# Editing a nanobody against RNA polymerase subunit sigma-70

The target is RNA polymerase subunit sigma-70, perhaps one domain of it.

Target sequence: MTEKTKDFTKTKKYKSIRQDLLDQLERNGTCGEHYTDLVHDYMDLWVEKKLLSEDIRVRGVTVTYNNGGGQSGVKKNDSIQEKIRVSQQMLNILNALGIKPAQEADDDDEL

Starting nanobody (the binder): QVQLQESGGGSVQPGGSLTLSCAASGYDFNILAMGWFRQAPGKENEGVAAIVKGLGTTTYADSVKGRFTISRDNAKDTVYLRMNSLKPEDTAIYYCASFRGPPLDTSVAVYWGQGTQVTVSS

This is the structural model for those sequences.
Amino acid sequence: MTEKTKDFTKTKKYKSIRQDLLDQLERNGTCGEHYTDLVHDYMDLWVEKKLLSEDIRVRGVTVTYNNGGGQSGVKKNDSIQEKIRVSQQMLNILNALGIKPAQEADDDDEL
Amino acid sequence: QVQLQESGGGSVQPGGSLTLSCAASGYDFNILAMGWFRQAPGKENEGVAAIVKGLGTTTYADSVKGRFTISRDNAKDTVYLRMNSLKPEDTAIYYCASFRGPPLDTSVAVYWGQGTQVTVSS
């Protein structure tokens, strides 16, 4: 019996984020295939972040290791540190694209 | 399915250099990293070096740090291991592997190559 694996590139969330980034570039007049390549890089990292999160969920924050059947021990799941690096690079790409990470959503802050 | 094909092995004198390559074909969206293991005669598999797909984060075994460099060419789905300052202790069959996670742990490796022999002798 084979368990199915999730392809995050087929999700509505993936497609929505990618299209939102492309739409913002067009509205800002940001031209050049290097910007489109950066969107592609961002989406690859988004998928990688999801996979790292899944590994952490499945294996936990500490993992056992085995040196080919000789020695074993416990260590921090390396996916945690890598996820932090991926998240930072995703933010760096947004900055390079001229896209703010987040804005307050309440345009009607006044009475 | 992913198929991994190693090349670049051979014989070299101590202090010499070799570059191994591993070409991947096929597709698996769950693969996060590629890397190299080696097995010397009469010894267990040892993780050598790995590179994470997205950021290119590298890890190395202590025994090869400073001598070996792992790199990748994303356009060709190819990973390279440049081995400098080779020692007789580096003699082994070198296997390319791909992983679900970044650690050099055989329990997370999903695909393996057939192996390529590296021999370091005077």

Every structure and outcome here is a computed prediction; none comes from an assay.

## CDR2 and a partner in CDR3

Problem 1. The first mutant carries Lys53→Leu. Lys53 sits in CDR2 of the binder, where it makes only slight contact with the target's Glu48. Does this edit weaken predicted binding?

Solution. Yes, it is predicted to. The model doesn't settle on a placement for Leu53, so its contacts can't be read. A likely reason is charge: lysine is positive, Glu48 is negative, and leucine is neutral. The starting nanobody remains the best design so far.

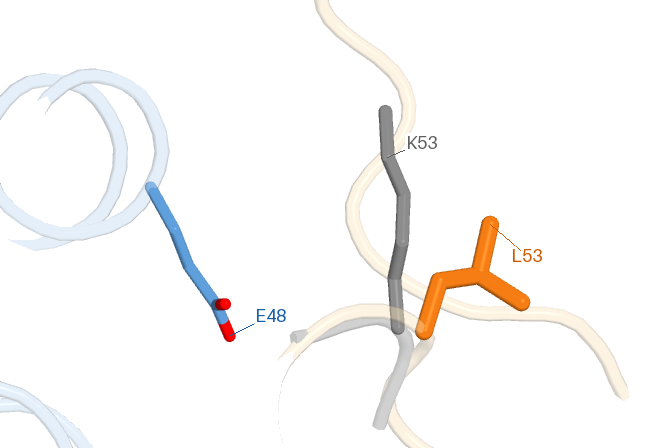
Binder edit Lys53→Leu beside target Glu48; old side chain gray, new one orange, target residues blue. Here and below, any dashes link polar atoms that lie close in one sampled model; the discussion ignores those that don't recur across predictions.

Problem 2. Two edits come together: Val52→Leu in CDR2 and Pro102→Leu in CDR3. Val52 packs against the target's Glu82, and Pro102 against its Asp78 and Ser79. Claim: this mutant and the best design so far are predicted to bind about equally. True or false?

Solution. True, about equally. Leu52 still rests on Glu82, while Leu102 keeps Asp78 but not Ser79. Both edits swap one nonpolar side chain for another, which may be why little changes. The pair is not carried forward.

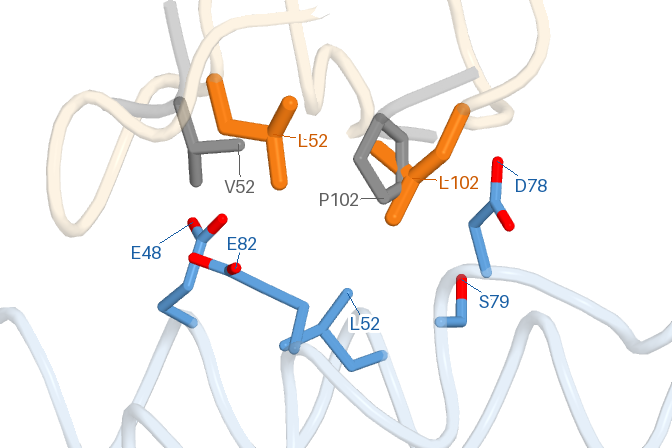
Binder edits Val52→Leu and Pro102→Leu, with target Glu48, Leu52, Asp78, Ser79 and Glu82.

Problem 3. Now Leu55→Ile, also in CDR2. Leu55 packs against four target residues: Leu45, Arg85, Val86 and Gln89. Could you be kind and say whether this mutant is predicted to attach better than before?

Solution. No, it is predicted to attach far less well. Isoleucine is as greasy as leucine and the same size, but it branches closer to the backbone, so shape is the probable issue. No dependable position emerges for Ile55, which leaves that an inference. Leu55 stays.

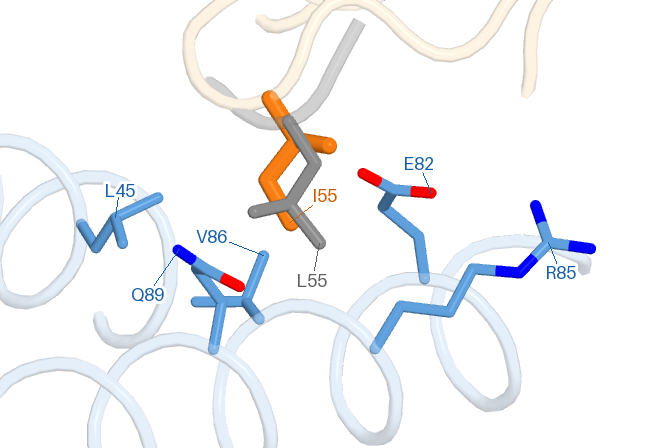
Binder edit Leu55→Ile, with target Leu45, Glu82, Arg85, Val86 and Gln89.

Problem 4. The same position takes a charge: Leu55→Glu. The old side chain lies against the target's Leu45, Arg85, Val86 and Gln89. Does the edit weaken predicted binding?

Solution. Yes, by a large margin in the prediction. The model gives no reliable placement for Glu55. A negative charge might be drawn to Arg85, but it suits nonpolar Leu45 and Val86 poorly, and that probably costs more. The best design so far is unchanged.

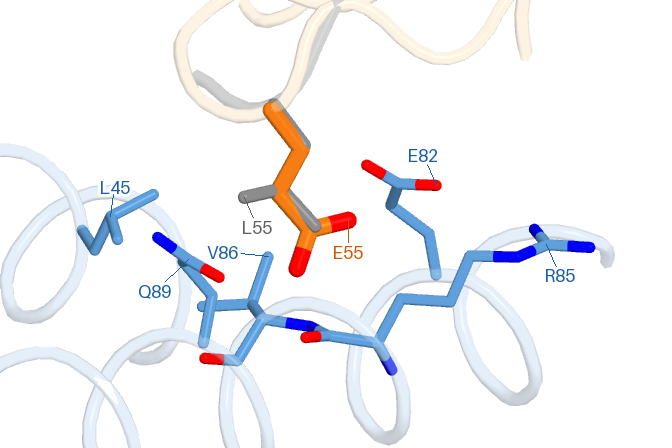
Binder edit Leu55→Glu, laid onto the earlier design's pose, with target Leu45, Glu82, Arg85, Val86 and Gln89.

## CDR1 with partners in CDR3 and CDR2

Problem 5. This mutant joins Phe29→Ser in CDR1 to Asp105→Phe in CDR3. Phe29 packs against the target's Thr5, Lys6 and Asp7; Asp105 lightly touches its Thr64. Claim: the mutant and the best design so far are predicted to bind about equally. True or false?

Solution. False; the mutant is predicted to bind worse. Neither new side chain is placed with any certainty. Serine gives up a broad aromatic surface and phenylalanine gives up a negative charge, but the pair can't show which loss matters. Neither edit is kept.

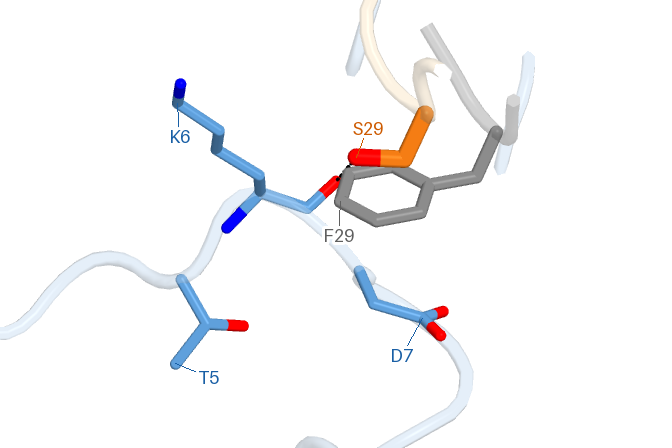
Binder edit Phe29→Ser, with target Thr5, Lys6 and Asp7.

Problem 6. Leu32→Phe in CDR1 arrives with Lys53→Arg in CDR2. Leu32 packs against the target's Leu51 and Leu52, and Lys53 is only just in reach of Glu48. Could you be kind and say whether the binder is predicted to attach better than before?

Solution. No, less well, according to the model. Both new side chains lack a trustworthy position. Arginine keeps lysine's positive charge, so the bulk of phenylalanine is a natural suspect, though the pairing leaves this unproven. The best design so far stands.

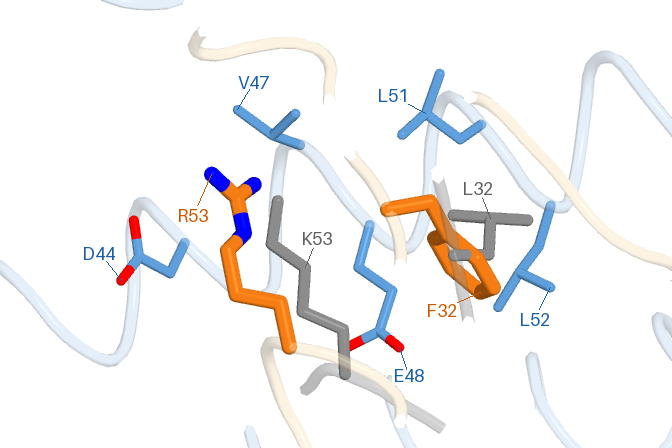
Binder edits Leu32→Phe and Lys53→Arg, with target Asp44, Val47, Glu48, Leu51 and Leu52.

## CDR2 again, with CDR3 alongside

Problem 7. The edit is Gly54→Ser. Gly54, in CDR2, has no side chain and makes slight contact with the target's Leu45 and Glu48. Does adding a small polar group weaken predicted binding?

Solution. Yes, it is expected to. Ser54 has no settled placement in the model, so the contacts don't explain the result. Glycine stays at position 54.

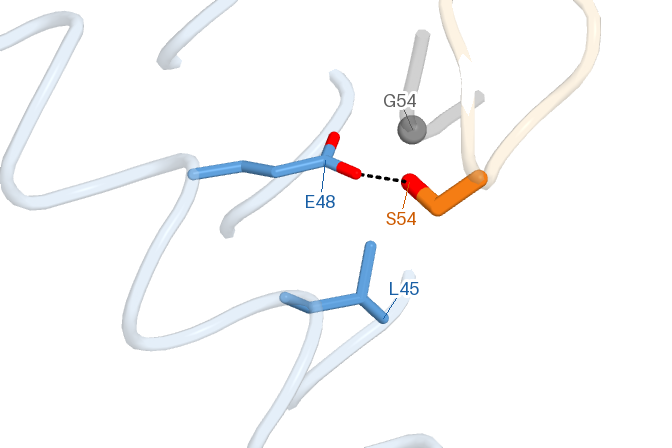
Binder edit Gly54→Ser, with target Leu45 and Glu48.

Problem 8. Leu55→Ile returns, now with Val108→Ile in CDR3. Leu55 packs against the target's Leu45, Arg85, Val86 and Gln89, and Val108 against its Arg59. Claim: the mutant and the best design so far are predicted to bind about equally. True or false?

Solution. False; the mutant is predicted to bind worse. Neither isoleucine gets a clear position. Leu55→Ile was harmful alone, so it probably contributes here, but the effect of Val108→Ile can't be separated. Both edits are dropped.

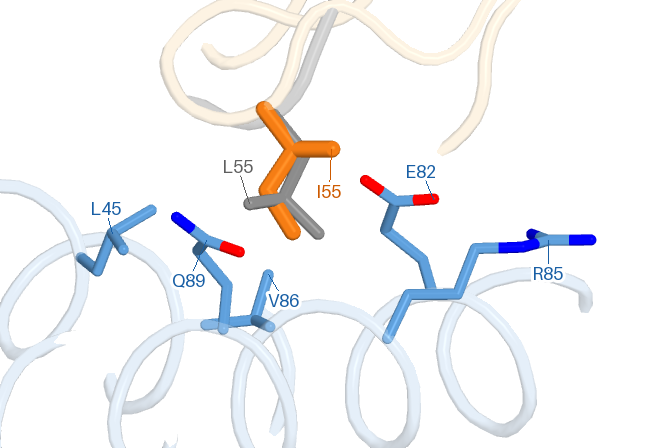
Binder edit Leu55→Ile from this pair, with target Leu45, Glu82, Arg85, Val86 and Gln89.

## CDR3 beside the target's strands

Problem 9. Two CDR3 edits come together: Pro103→Gly and Asp105→Glu. Pro103 grazes the target's Asp78, and Asp105 grazes its Thr64. Could you be kind and say whether this mutant is predicted to attach better than before?

Solution. Yes, far better in the prediction. Glu105 forms salt bridges with the target's Arg59 and Lys75 and packs against Val63 and Tyr65, despite lying near the like charge of Asp78. Gly103 still only grazes Asp78. Elsewhere, the binder's Leu32 now reaches Glu48, Glu44 hydrogen-bonds to Asn66, and Glu46 packs against Gly68. Glutamate has aspartate's charge on a longer side chain, which may explain the new salt bridges, but no mutant tests the edits apart. Both are carried forward in the new best design so far.

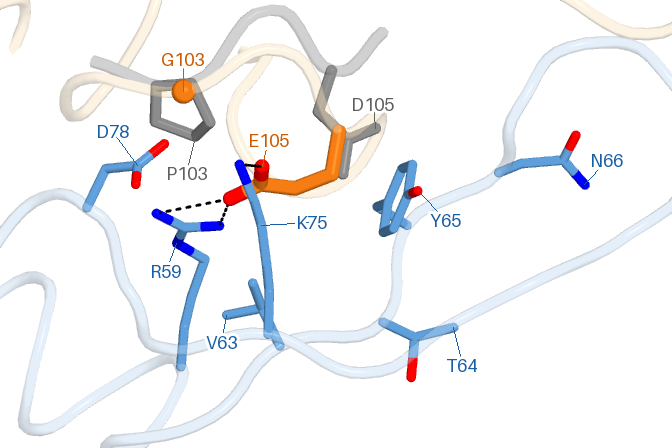
Binder edits Pro103→Gly and Asp105→Glu, with target Arg59, Val63, Thr64, Tyr65, Asn66, Lys75 and Asp78.

## CDR2 under the new best design

Problem 10. Gly54→His puts a ring where there was no side chain. Gly54 now gives a backbone hydrogen bond to the target's Glu48. Does the edit weaken predicted binding?

Solution. Yes, the model says so. His54 packs against the target's Asp44 and Glu48, but the backbone hydrogen bond is gone. That loss may outweigh the added packing. Gly54 is retained.

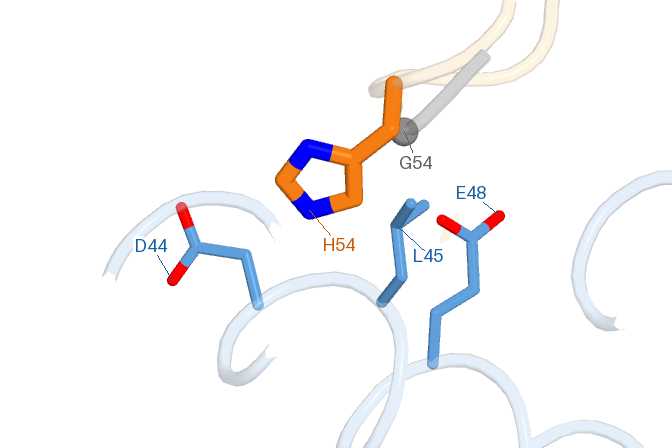
Binder edit Gly54→His, with target Asp44, Leu45 and Glu48.

Problem 11. Leu55→Phe trades a medium nonpolar side chain for a large aromatic one. Leu55 packs against the target's Leu45, Arg85, Val86 and Gln89. Claim: the mutant and the best design so far are predicted to bind about equally. True or false?

Solution. False; the mutant is predicted to bind far worse. Phe55 packs only against Gln89, though its backbone hydrogen-bonds to Glu48. The binder's Asn30 also loses its hydrogen bond to Thr5, and Val52 its packing on Glu82. Phenylalanine is probably too large for leucine's place. The edit goes no further.

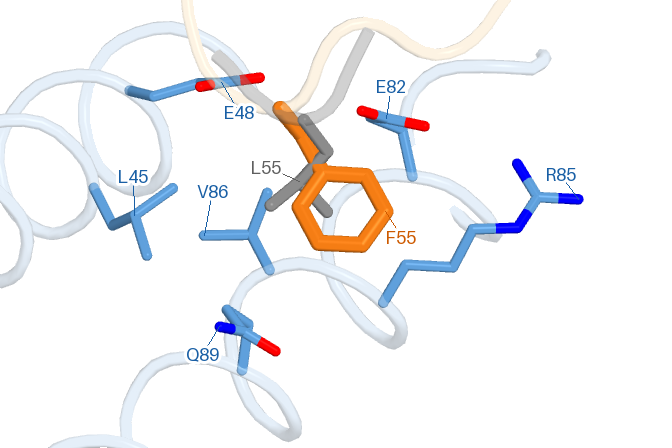
Binder edit Leu55→Phe, with target Leu45, Glu48, Glu82, Arg85, Val86 and Gln89.

Problem 12. Leu55→Ile is paired with Thr57→Leu, both in CDR2. Leu55 has the same four partners as before, and Thr57 hydrogen-bonds to the target's Glu82. Could you be kind and say whether the binder is predicted to attach better?

Solution. No, far less well by prediction. Ile55 makes only light contact with Leu45, Glu48 and Glu82, and Leu57 lightly meets Glu82 and Arg85. Leucine's side chain cannot hydrogen-bond, a plausible extra cost beside the familiar one at position 55. Val52 also leaves Glu82, and Pro102 leaves Leu52. The best design so far holds.

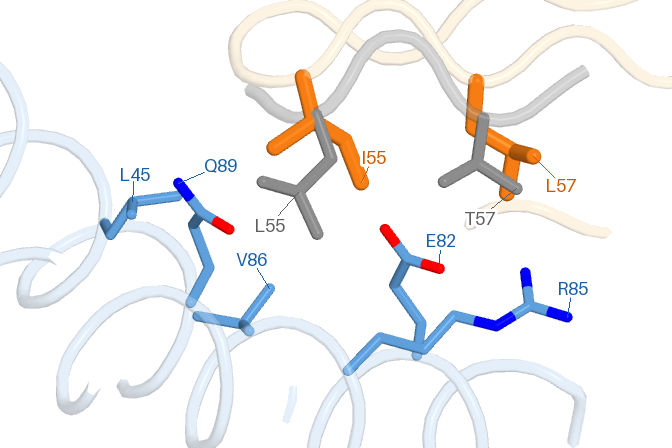
Binder edits Leu55→Ile and Thr57→Leu, with target Leu45, Glu82, Arg85, Val86 and Gln89.

## CDR1 against the target's helix

Problem 13. Leu32→Ile is a single edit in CDR1. Leu32 packs against the target's Glu48, Leu51 and Leu52. Does the edit weaken predicted binding?

Solution. No, it is predicted to strengthen it. Ile32 packs against the same three residues, and the binder's Glu44 gains packing on Asn66. The contacts barely account for the gain; a better fit of the branched side chain is one possibility. Ile32 is carried forward, making this mutant the best design so far.

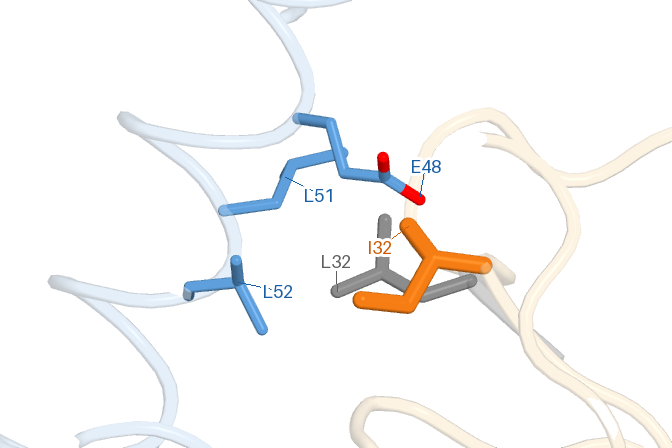
Binder edit Leu32→Ile, with target Glu48, Leu51 and Leu52.

## CDR3 around Arg100 and Gly103

Problem 14. Arg100→Lys and Gly103→Gln, both in CDR3, come together. Arg100 packs against the target's Asp55, and Gly103 brushes Lys75 and Asp78. Claim: the mutant and the best design so far are predicted to bind about equally. True or false?

Solution. False; the mutant is predicted to bind far worse. Gln103 gains hydrogen bonds to Asn77 and Ser79 and packs against Asp78, but Lys100 holds no steady contact. The binder's Asn30 loses its bond to Thr5, and Glu44 loses Asn66. New polar contacts apparently don't repay these losses, and the edits can't be judged singly. Neither is adopted.

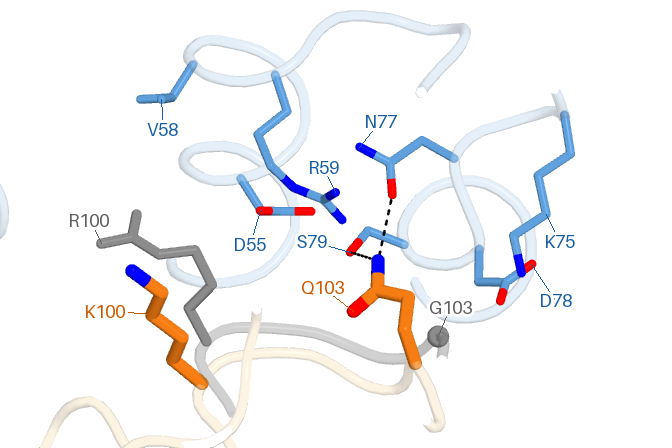
Binder edits Arg100→Lys and Gly103→Gln, with target Asp55, Val58, Arg59, Lys75, Asn77, Asp78 and Ser79.

## Gly54 in CDR2

Problem 15. Gly54→Leu tries a greasy side chain. Gly54 offers its backbone hydrogen bond to the target's Glu48. Could you be kind and say whether the binder is predicted to attach better than before?

Solution. No, about as before in the model. Leu54 packs against Asp44, Leu45 and Glu48, but the backbone hydrogen bond disappears and the binder's Arg100 leaves Asp55. Nonpolar contact with Leu45 may offset those losses. With no clear gain, Gly54 stays.

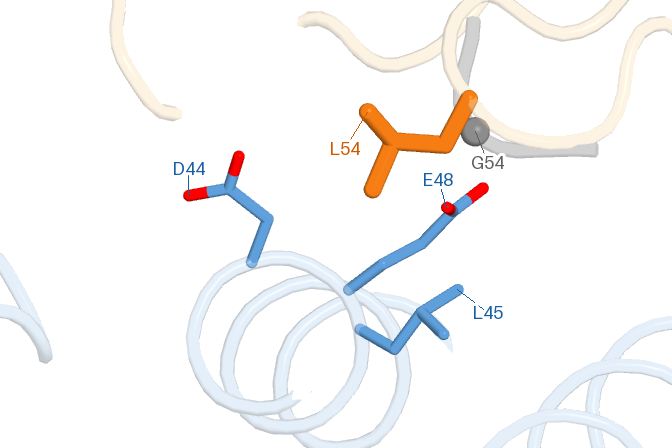
Binder edit Gly54→Leu, with target Asp44, Leu45 and Glu48.

## CDR3 and its neighbours

Problem 16. Gly101→Ala joins Ser107→Glu in CDR3. Gly101 skims the target's Asp55 and Ser79, while Ser107 hydrogen-bonds to its Arg59. Does the pair weaken predicted binding?

Solution. No, predicted binding looks unaffected. Ala101 packs against Asp55, and Glu107 forms a salt bridge with Arg59, as opposite charges allow. Meanwhile, Asn30 loses its bond to Thr5, Glu44 its packing on Asn66, and Arg100 its packing on Asp55. Gains and losses may cancel. The best design so far is kept.

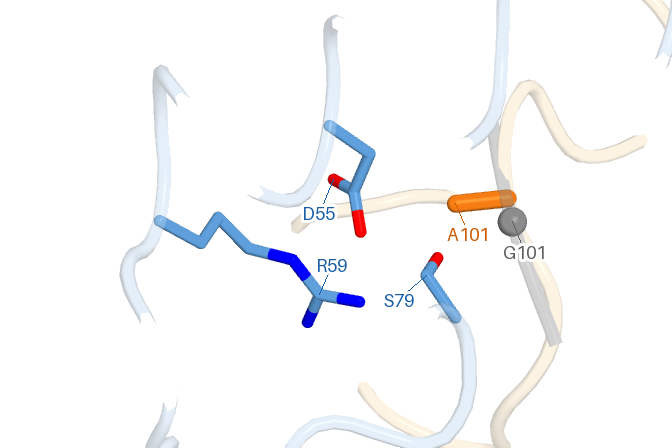
Binder edit Gly101→Ala, with target Asp55, Arg59 and Ser79.

Problem 17. Asn30→Leu in CDR1 comes with Thr59→Arg, listed with CDR2. Asn30 hydrogen-bonds to the target's Thr5 and packs against it; the binder's Thr59 has no steady contact. Claim: the mutant and the best design so far are predicted to bind about equally. True or false?

Solution. True, about equally. Leu30 still packs against Thr5 but without the hydrogen bond. The binder's new Arg59 forms salt bridges with the target's Asp78 and Glu82, close to the like charge of Arg85. Ile32 loses Glu48, and Arg100 loses Asp55. The new charge pairs may be balancing what is lost. Neither edit is carried forward.

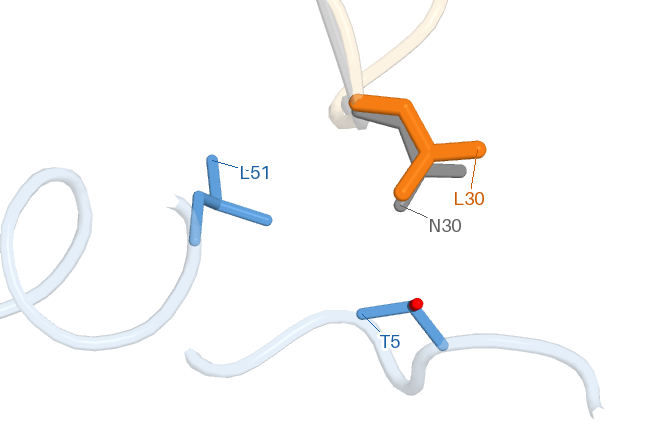
Binder edit Asn30→Leu, with target Thr5 and Leu51.

Problem 18. Glu105→Trp and Val108→Trp place two large aromatics in CDR3. Glu105 holds salt bridges with the target's Arg59 and Lys75 and packs against Val63 and Tyr65; Val108 packs against Arg59. Could you be kind and say whether the binder is predicted to attach better?

Solution. No, far less well, the model predicts. Trp105 packs against Arg59, Val63 and Tyr65, but, being neutral, it can't form the salt bridges. Trp108 moves to Asp55, and the whole pose shifts. A backbone bond from Gly47 to Asn67 appears, while Phe29 and Asn30 lose Thr5 and Glu44 loses its bond to Asn66. The lost charge is a likely part of the cost, though the edits aren't separated. Glu105 and Val108 remain.

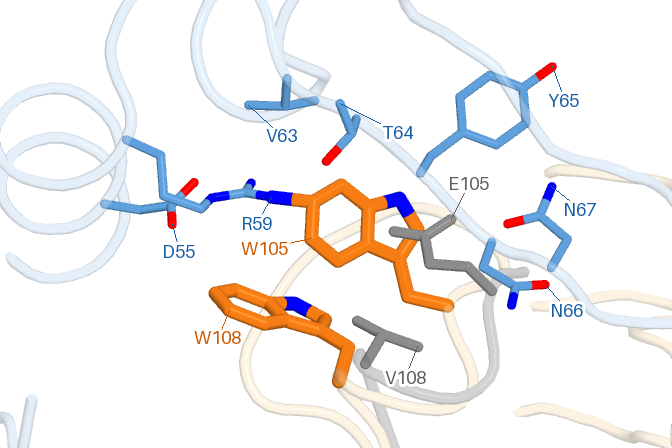
Binder edits Glu105→Trp and Val108→Trp, the old binder laid onto the new pose, with target Asp55, Arg59, Val63, Thr64, Tyr65, Asn66 and Asn67.

Problem 19. Phe29→Ser in CDR1 is combined with Val52→Gly in CDR2. Phe29 packs against the target's Thr5, Lys6 and Asp7, and Val52 against Glu82. Does the pair weaken predicted binding?

Solution. Yes, it is predicted to. Ser29 keeps only Asp7, Gly52 has no steady contact, and the binder's Glu46 leaves Asn67. Both edits shrink a side chain, so lost packing is the probable reason, with the shares unknown. The best design so far stays as it was.

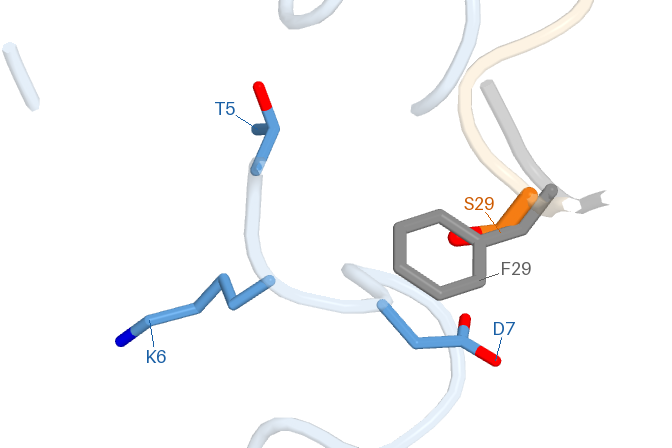
Binder edit Phe29→Ser, with target Thr5, Lys6 and Asp7.

## The best design overall

The best design overall is the Leu32→Ile mutant, which also carries Pro103→Gly and Asp105→Glu. It is predicted to bind far better than the starting nanobody.

Final design: QVQLQESGGGSVQPGGSLTLSCAASGYDFNIIAMGWFRQAPGKENEGVAAIVKGLGTTTYADSVKGRFTISRDNAKDTVYLRMNSLKPEDTAIYYCASFRGPGLETSVAVYWGQGTQVTVSS

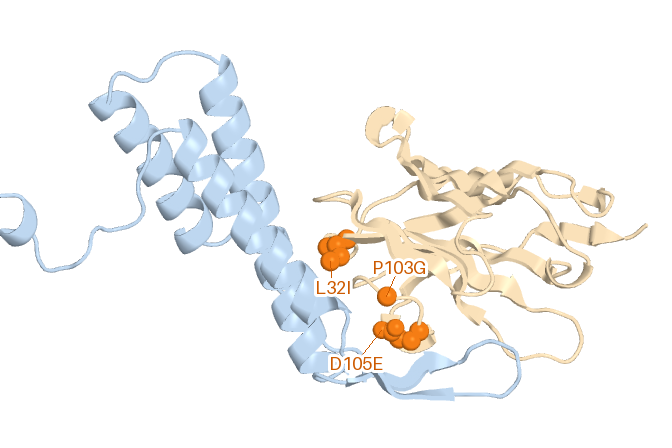
The whole final complex, target pale blue and binder pale orange, with side chains that differ from the start as orange spheres.

## What this target wants from a binder

The predictions favor leucine at position 55, against the target's Leu45, Arg85, Val86 and Gln89. Isoleucine, glutamate and phenylalanine each do far worse there as single edits. At position 32, a branched, medium nonpolar side chain suits Glu48, Leu51 and Leu52; isoleucine beats leucine, while phenylalanine was seen only in a losing pair.

In CDR3, the model favors glutamate at 105, between the target's Arg59 and Lys75. It arrived with Gly103, so the credit is shared, and tryptophan's failure there came with a second edit. Arg100 is best left alone, though lysine was tried only in a pair.

Keep Phe29 for Thr5, Lys6 and Asp7: serine appears there in two losing pairs. Keep Lys53, since leucine alone does worse. At 54, glycine is the safe choice; serine and histidine cost binding in the predictions, while leucine is tolerated. Position 52 accepts valine or leucine over Glu82, and Thr57 offers that same glutamate a hydrogen bond.

Above all, the predictions advise against reshaping Leu55 or giving up the negative charge at 105. They also warn that a new contact can be cancelled by losses elsewhere.